Interviewer: The target is a GemA/Gp16 family phage protein from Helicobacter, possibly just one domain of it. The site is a mostly helical surface with adjoining loops, and the binder is an antibody Fv.

The target sequence is: MTPKQQALKAHLIKVIHTLRGQCGLGDEEVYRGVLQNAYGVRSSKDMELGDLIDFAKKLGYVPPKKDKEKAIFKNATQKQLDTIVGLWEQVARDKSPLALRNFCDKIIKKRPLYLSSLGVKEAQKVILALLEMKKRASVD

The starting Fv is: VH: QVQLVQSGAEVKKPGSSVKVSCKASGGTSNDYIIHWVRQAPGQGLEWIGRIIPESGSTNYNQKFKGRATITADKSTSTAYMELSSLRSEDTAVYYCARTDVLSILGFEYWGQGTLVTVSS VL: QIQLTQSPSSLSASVGDRVTITCSASSSINYVYWYQQKPGKAPKAWIYYTNRLASGVPSRFSGSGSGTDYTLTISSLQPEDFATYYCQQKSSYPWTFGGGTKVEIK

A model of the two together, with the target as the first chain:
């Protein structure tokens, strides 16, 4: 591995540790289990560089680059995110971070790595679906 | 709802190559890994390797390195496994399987299998 | 590479019996995964993370173990449980499977 590649690897390891908490991977055993299930390692230090880049991006890492002037996107508001979390706690039987991501995949057809990566419209769809679940649970 | 549909059975001569396809459908997540696993008649399961289609990153069982090539076409949601220099011992059902990257559920989805028969 | 040895390789049992299948690793691992396979079918994820049941798996199934020694137990065998069961490790590459345990009706 070249010195540039070694520096990038060290940087990405730090980035991953910064981001993992926001993605429900703050618990060490959950984090190691995800790495082991996906990449067959228990530490990001043992990951190949290509896998590190992929994993960091999936956690929300955006590499430095010159953005287009139109790189405006409308992220979900904090109120929407708080609403999702509150409704999920009321209706979910499995409260693991993966369960919420799987639910989002059903509703918006993508599995977000963290809730703040949802757009405003995507967050609204998730909220509406959770409200419907709450209604059905109160009948049942 | 995720489905993995594999290409049909193949009969091959020793020394030739085979390329098996695995088309993913019914899911929209890009956060998955495709594995290739084979099972010789009456035998157990043997992991060949895997690809992360989003990045193209691969890892191979060293037993197959140099003979197996795993690729993916993101535009068609299709993964491929090519095995070269075929021998009679390569006669097996070849499965693709899927793992989601942020999951601990193991190989959650499997294709139907592709029988590859290598005979003179 | 880590080798997994399943025992027994096959067994015959009656409906209602308690069945235990073992999986021994050549070196310490963190978790095992179990798959059920019926003839002519692809394997199905059955138990993950040593002791967690996959969706739809009946509660008569359980998993346990640590280090090098792991088990799958069926508390009261049912007709639909006759299959081959495989363990898998994902602690180091290459990922490996046990040789399988075939559970047959007596």
């Amino acid at each position: 591995m070249t010195p540039k590649q070694q520096a990038l690897k060290a940087h990405l390891i730090k980035v991953i540790h910064t981001l993992r908490g926001q993605c429900g991977l703050g618990d060490e055993e959950v984090y190691r289990g995800v790495l082991q299930n996906a990449y067959g390692v228990r530490s990001s230090k043992d990951m190949e560089l290509g896998d590190l880049i992929d994993f960091a991006k999936k956690l929300g890492y955006v590499p430095p680059k010159k953005d287009k002037e139109k790189a405006i996107f409308k992220n979900a508001t904090q109120k929407q995110l708080d609403t999702i979390v509150g409704l999920w706690e009321q209706v979910a039987r499995d409260k693991s971070p993966l369960a919420l991501r799987n639910f989002c995949d059903k509703i918006i057809k993508k599995r977000p790595l963290y809730l703040s990566s949802l757009g405003v419209k995507e967050a609204q769809k998730v909220i509406l679906a959770l409200l419907e679940m709450k209604k059905r649970a109160s009948v049942d | 709802q995720v489905q993995l549909v594999q290409s049909g059975a193949e009969v091959k001569k020793p020394g030739s190559s085979v390329k098996v396809s695995c088309k993913a459908s019914g899911g929209t997540s890009n956060d998955y890994i495709i594995h290739w696993v084979r099972q010789a008649p009456g035998q157990g399961l043997e992991w060949i390797g895997r690809i992360i289609p989003e990045s193209g990153s691969t890892n191979y069982n060293q037993k197959f390195k140099g003979r197996a090539t795993i690729t993916a076409d993101k535009s068609t949601s299709t993964a491929y496994m090519e095995l070269s220099s075929l021998r009679s011992e390569d006669t097996a059902v070849y499965y693709c399987a899927r793992t989601d990257v942020l999951s601990i559920l193991g190989f959650e989805y499997w294709g139907q299998g592709t029988l590859v028969t290598v005979s003179s | 590479q880590i080798q997994l040895t399943q025992s027994p390789s096959s067994l015959s049992a009656s409906v209602g019996d308690r069945v235990t299948i073992t999986c021994s690793a050549s070196s310490s691992i963190n978790y095992v995964y179990w798959y059920q396979q019926k003839p002519g079918k692809a394997p199905k994820a059955w138990i993950y993370y040593t002791n967690r049941l996959a969706s739809g798996v009946p509660s008569r199934f359980s998993g346990s173990g640590s280090g090098t020694d792991y088990t799958l137990t069926i508390s009261s065998l049912q007709p639909e449980d006759f299959a081959t069961y495989y363990c898998q490790q994902k602690s180091s590459y290459p990922w490996t499977f046990g040789g399988g345990t075939k559970v047959e009706i007596k």

Designer: Every effect on binding and every structure we discuss is computed, not measured. Binder residues are labelled VH or VL and numbered sequentially along each chain; residues without a chain label are the target's. Each mutant is made from, and compared with, the best design so far, called the baseline.

Interviewer: What happens to binding when the Fv carries VH S103->I and VL K90->T?

Designer: Predicted binding deteriorates. These replacements add a hydrophobic group to CDR-H3 and remove a charge from CDR-L3. Neither the start nor the mutant can be placed reliably on the target, so contacts cannot explain the result. The start remains the baseline.

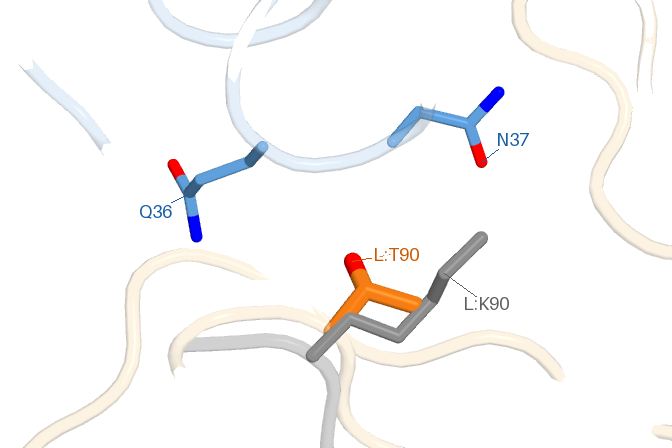
VL K90->T is shown near Q36 and N37, with the old side chain gray, the new one orange and target residues blue. These views use one predicted model apiece and draw its polar contacts as dashes; the text goes by what most predictions agree on, which may be fewer bonds.

Interviewer: Tell me whether VH S103->Y with VL N30->S gains or loses affinity.

Designer: It loses predicted affinity and is dropped. With an aromatic ring added to CDR-H3 and a smaller polar residue in CDR-L1, the binding position is still uncertain, and so is the cause.

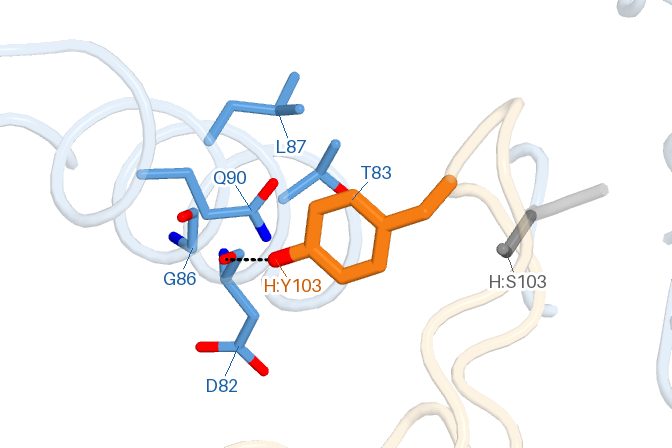
VH S103->Y is overlaid near target D82, T83, L87 and Q90.

Interviewer: True or false: the mutant with VH L102->F and VH S103->T binds less tightly than the baseline.

Designer: False; it is predicted to bind more tightly, and becomes the baseline. A well-defined complex now emerges. In CDR-H3, VH F102 rests against target L25, F55, K58 and L59, while VH T103 hydrogen-bonds to N37 through both backbone and side chain. The ring plausibly suits that largely hydrophobic patch, but the replacements arrive together, with no earlier contacts to compare, so neither gets sole credit.

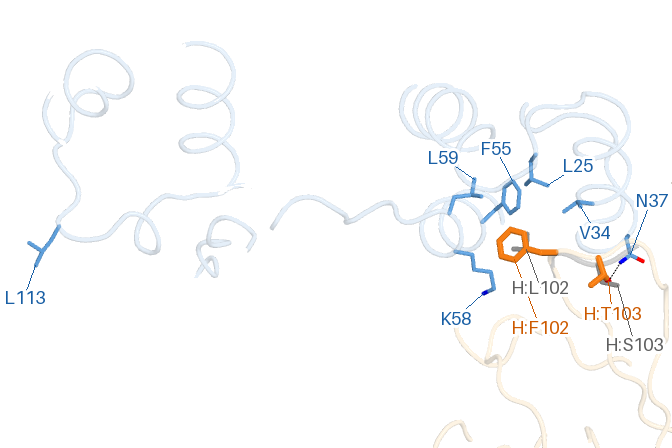
VH L102->F and VH S103->T are shown with target L25, N37, F55, K58 and L59.

Interviewer: What happens to binding with VL K90->H and VL W95->F?

Designer: It is expected to improve, and both CDR-L3 replacements join the baseline. Like the lysine, VL H90 touches target N37 and hydrogen-bonds to its backbone, though the bond to its side chain goes. VL F95 keeps the tryptophan's contact with G40 but leaves A38, and VL S91 gains a hydrogen bond to Q36. More compact residues, or shedding a charge, may help the loop settle.

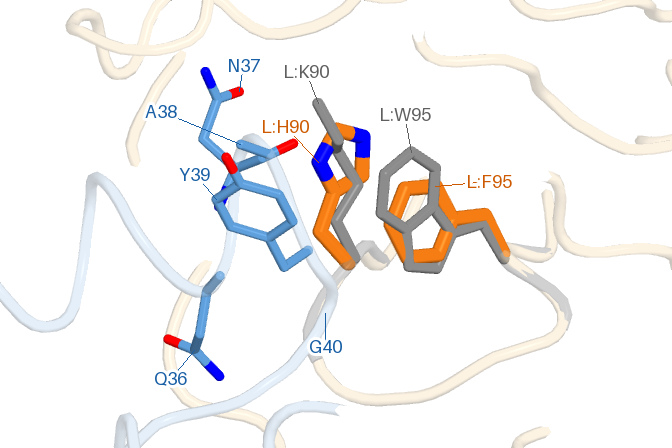
VL K90->H and VL W95->F are overlaid beside target Q36 through G40.

Interviewer: Does VH F102->R with VL F95->Y gain or lose affinity?

Designer: It loses a great deal of predicted affinity, and no clear binding position survives. Arginine puts a charge where the CDR-H3 ring meets target L25, F55 and L59, and tyrosine adds a hydroxyl at the CDR-L3 contact with G40. Either could be responsible.

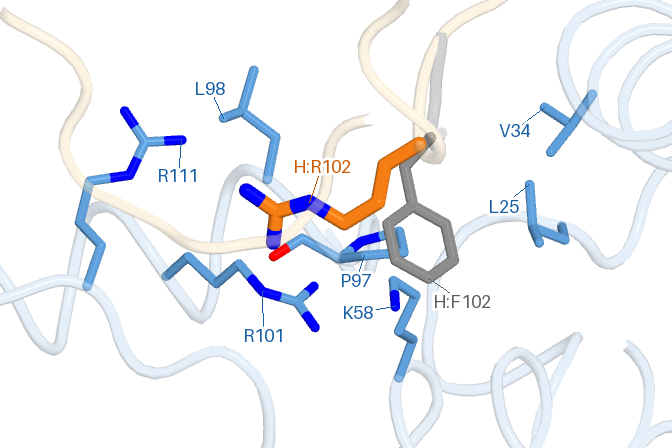
VH F102->R is overlaid near target L25, V34, K58 and R111.

Interviewer: True or false: VH T99->S with VL F95->E weakens binding.

Designer: True, modelled binding is far weaker, with no dependable complex. In the baseline, VH T99 in CDR-H3 touches target N37, and VL F95 covers G40. Serine removes a methyl group and glutamate swaps a ring for a charge, so lost nonpolar contact is a reasonable guess.

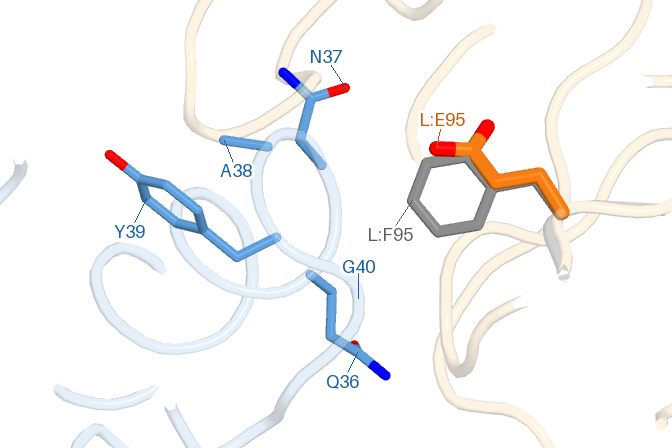
VL F95->E is overlaid beside target Q36 through G40.

Interviewer: How does binding respond to VH S57->N and VL Y33->A?

Designer: It deteriorates sharply in the prediction, and the Fv's placement becomes uncertain. VH S57 in CDR-H2 hydrogen-bonds to target D51, and VL Y33 in CDR-L1 to N37. An alanine side chain cannot form such a bond, and asparagine may be too long to reproduce the serine's.

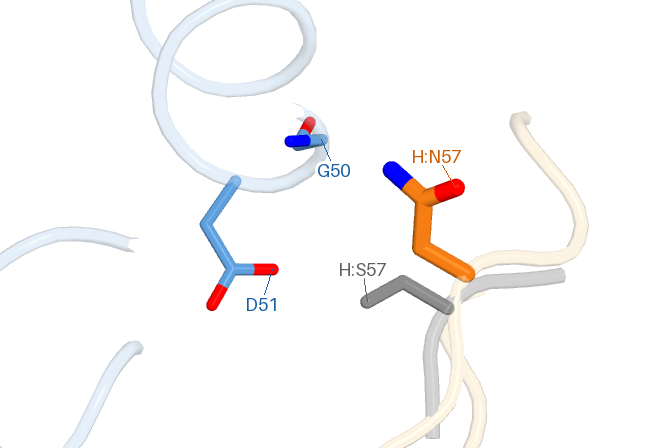
VH S57->N is shown with target G50 and D51.

Interviewer: Tell me whether VH S55->R with VL Y31->N gains or loses affinity.

Designer: Computed affinity falls steeply, leaving no trustworthy arrangement. VH S55 in CDR-H2 lies against target D54, and VL Y31 in CDR-L1 against G33 and Q36. Arginine beside aspartate looks attractive, but it may not fit, or losing the tyrosine ring may outweigh any benefit.

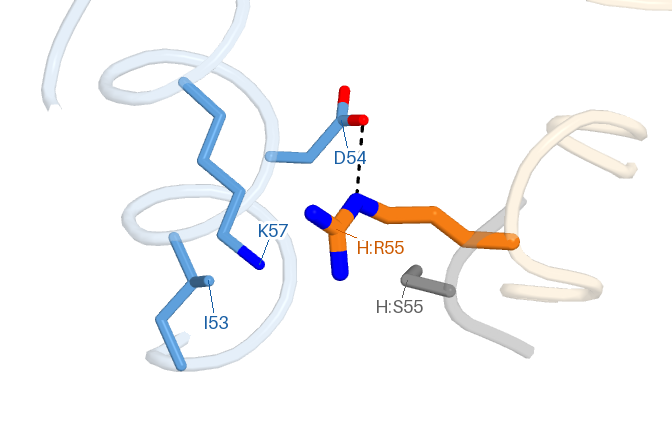
VH S55->R is shown with target I53, D54 and K57.

Interviewer: True or false: the mutant with VH G106->L and VL N30->F binds less tightly.

Designer: True, and by a wide predicted margin; its contacts cannot be assigned. The backbone of VH G106 in CDR-H3 hydrogen-bonds to target N37, a geometry leucine could distort. VL N30 hydrogen-bonds to Q36 and R42, which a phenylalanine side chain cannot do.

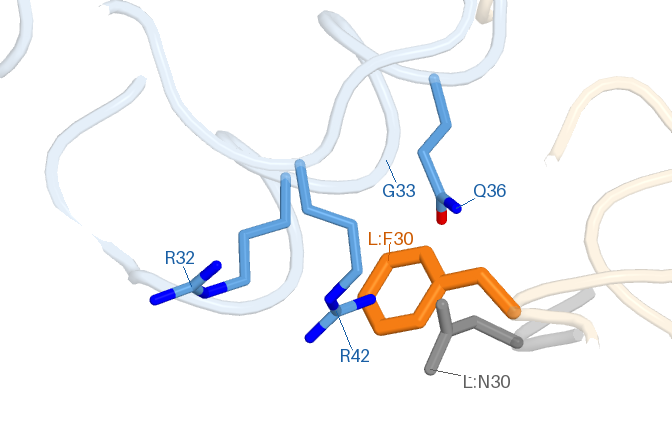
VL N30->F is overlaid near target R32, G33, Q36 and R42.

Interviewer: What happens when the Fv carries VH F102->Q and VL N30->D?

Designer: Predicted binding deteriorates badly, with no settled orientation. Aspartate could in principle pair with target R42, but it gives up the asparagine's hydrogen-bond donor. Glutamine, like arginine earlier, offers a polar group to the patch around L25 and F55. That suggests the patch prefers a hydrophobic ring, though neither mutant isolates the effect.

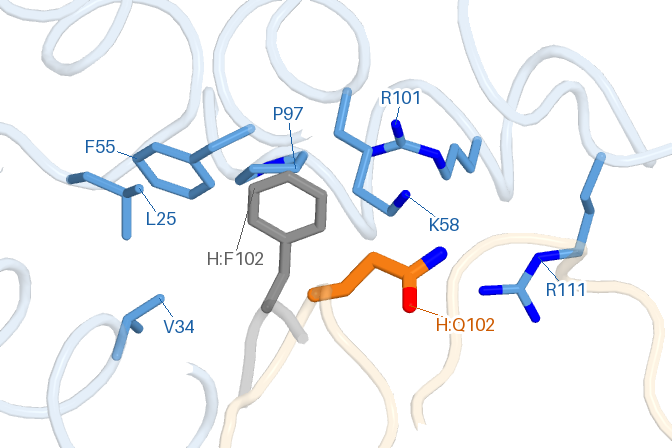
VH F102->Q is overlaid near target L25, V34, F55 and K58.

Interviewer: Is affinity gained or lost with VH D31->P and VH S55->N?

Designer: A large loss is predicted, and the complex becomes ill-defined. VH D31 in CDR-H1 touches target K58, and proline may bend that loop. Asparagine again enlarges VH S55 beside D54, hinting that space there is limited.

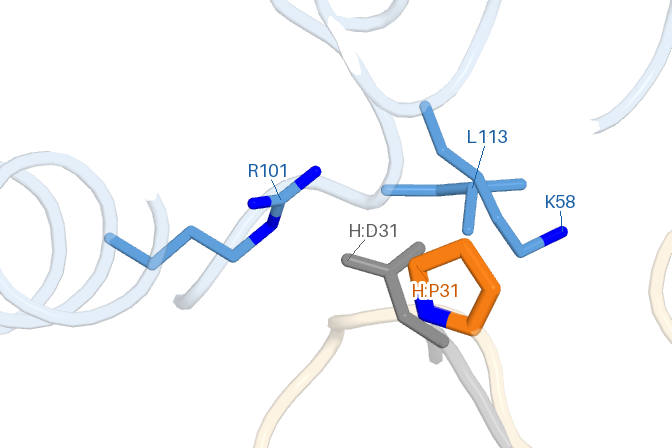
VH D31->P is overlaid near target K58, R101 and L113.

Interviewer: True or false: VH S29->Y with VL S91->Q binds less tightly than the baseline.

Designer: True, it is predicted to bind less tightly, though the drop is less severe. VH S29 in CDR-H1 only grazes target R111, and tyrosine finds no lasting contact. VL Q91 leans on R42 in place of the serine's hydrogen bond to Q36, and VL N30 also stops packing against Q36. Disturbing that neighbourhood may be the cost.

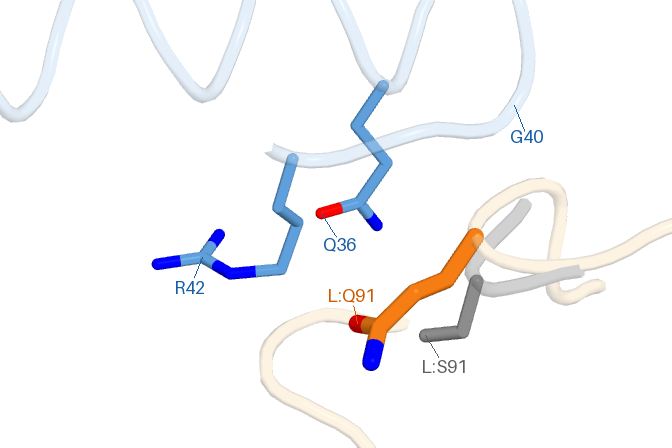
VL S91->Q is overlaid near target Q36, G40 and R42.

Interviewer: What do VH R50->H and VH I104->F do to binding?

Designer: It is expected to deteriorate greatly, with no reliable placement. VH R50 in CDR-H2 forms a salt bridge with target D51, which the shorter, mostly neutral histidine is unlikely to keep. VH I104 in CDR-H3 fits against G33 and V34, where a ring may be too bulky.

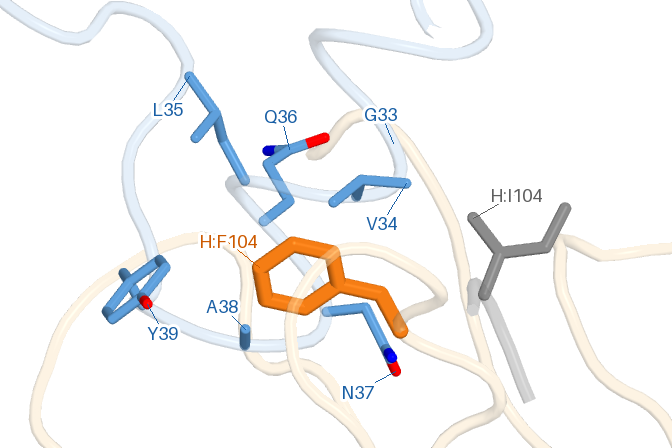
VH I104->F is overlaid beside target G33 through Y39.

Interviewer: Tell me whether VL S91->L with VL Y93->S gains or loses affinity.

Designer: It loses much of its modelled affinity, and its position is unresolved. In CDR-L3, VL S91 hydrogen-bonds to target Q36, while VL Y93 lies against Y39 and bonds to its backbone. Leucine lacks the hydroxyl and serine lacks the tyrosine's reach, so both contacts may suffer.

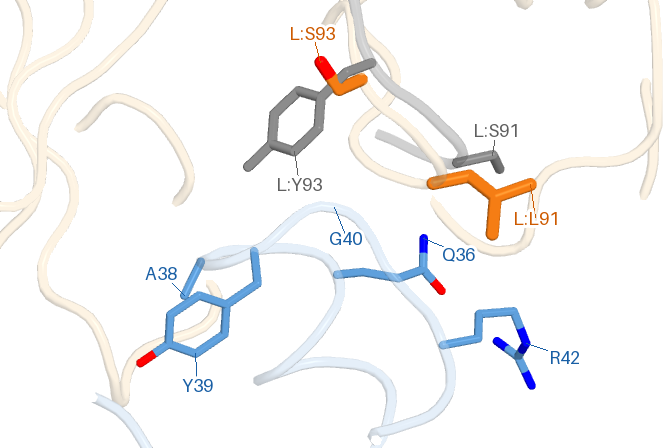
VL S91->L and VL Y93->S are shown with target Q36, A38, Y39 and R42.

Interviewer: True or false: VH I52->R with VL Y93->W loosens binding.

Designer: True, predicted binding is far looser, without a credible complex. VH I52 in CDR-H2 sits against target Y39 and D54, and arginine may be too long there despite its complementary charge. Tryptophan keeps VL position 93 aromatic, but is larger and has no hydroxyl.

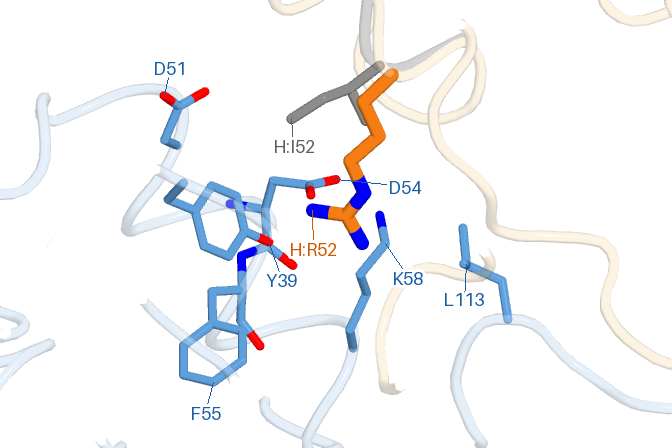
VH I52->R is overlaid near target Y39, D51, D54 and F55.

Interviewer: What happens to binding with VH I33->L and VH T99->N?

Designer: Predicted binding improves greatly, making this the baseline. In CDR-H1, VH L33 touches target A38 as isoleucine does. VH N99 turns simple contact with N37 into a hydrogen bond. The VH D100 backbone also gains a bond to N37, and VL Y93 one to the A38 backbone. In exchange, VH I52 leaves Y39, VH T103 loses its side-chain bond to N37, and VL S91 its bond to Q36. A better network around N37 may explain the gain, although the leucine could contribute too.

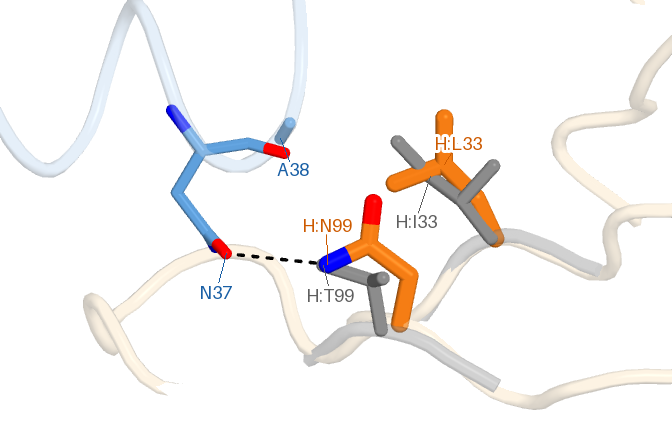
VH I33->L and VH T99->N are shown with target N37 and A38.

Interviewer: Does VH D31->W with VH V101->S gain or lose affinity?

Designer: It loses heavily in the prediction and cannot be placed with confidence. VH D31 touches target K58 and forms a salt bridge with R111, despite the like charge of D105 nearby; tryptophan cannot keep that bridge. VH V101 in CDR-H3 nestles among A38, Y39, F55 and K58, where serine is probably too small and polar.

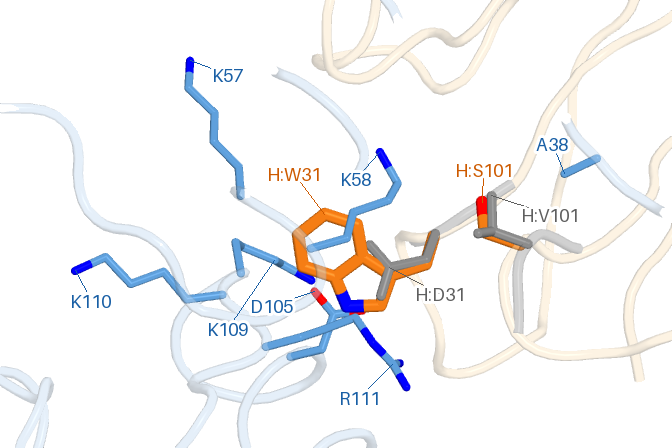
VH D31->W and VH V101->S are overlaid near target A38, K58, D105 and R111.

Interviewer: Which design is best overall?

Designer: The one carrying VH I33->L, VH T99->N, VH L102->F, VH S103->T, VL K90->H and VL W95->F. It is predicted to bind far better than the start, through a well-defined interface.

Its sequence is: VH: QVQLVQSGAEVKKPGSSVKVSCKASGGTSNDYLIHWVRQAPGQGLEWIGRIIPESGSTNYNQKFKGRATITADKSTSTAYMELSSLRSEDTAVYYCARNDVFTILGFEYWGQGTLVTVSS VL: QIQLTQSPSSLSASVGDRVTITCSASSSINYVYWYQQKPGKAPKAWIYYTNRLASGVPSRFSGSGSGTDYTLTISSLQPEDFATYYCQQHSSYPFTFGGGTKVEIK

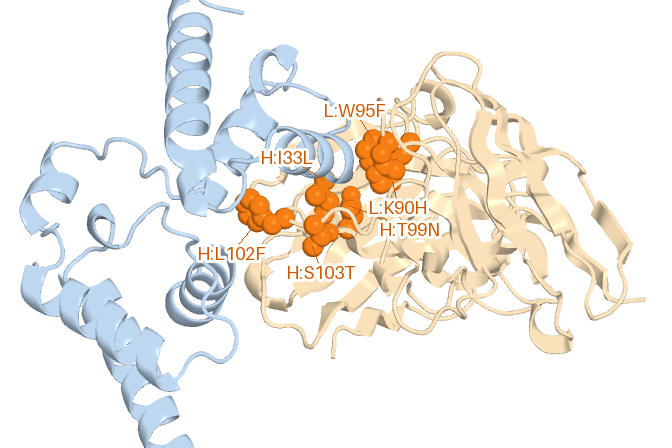
The whole final complex shows the target in pale blue and the binder in pale orange, with side chains that differ from the start as orange spheres.

Interviewer: What does this target want from a binder?

Designer: The predictions favor hydrophobic packing beside a hydrogen-bond network. The patch around target L25, Y39, F55 and L59 takes a compact nonpolar residue at VH 101 and an aromatic ring at VH 102. Target N37 is the polar centre, engaged by VH N99, VL H90 and the backbones of VH D100, VH T103 and VH G106.

Around these, the models favor charge pairs from VH R50 to target D51 and from VH D31 to target R111. They also favor small polar residues at VH 55, VH 57 and VL 30, aliphatic ones at VH 33, VH 52 and VH 104, tyrosines at VL 31 and VL 93, and phenylalanine at VL 95.

They disfavor polar groups in the hydrophobic patch, extra bulk at close contacts, and arginine added beside target D54 on the strength of charge alone. Because the replacements all come in pairs, each preference at a single position remains an inference.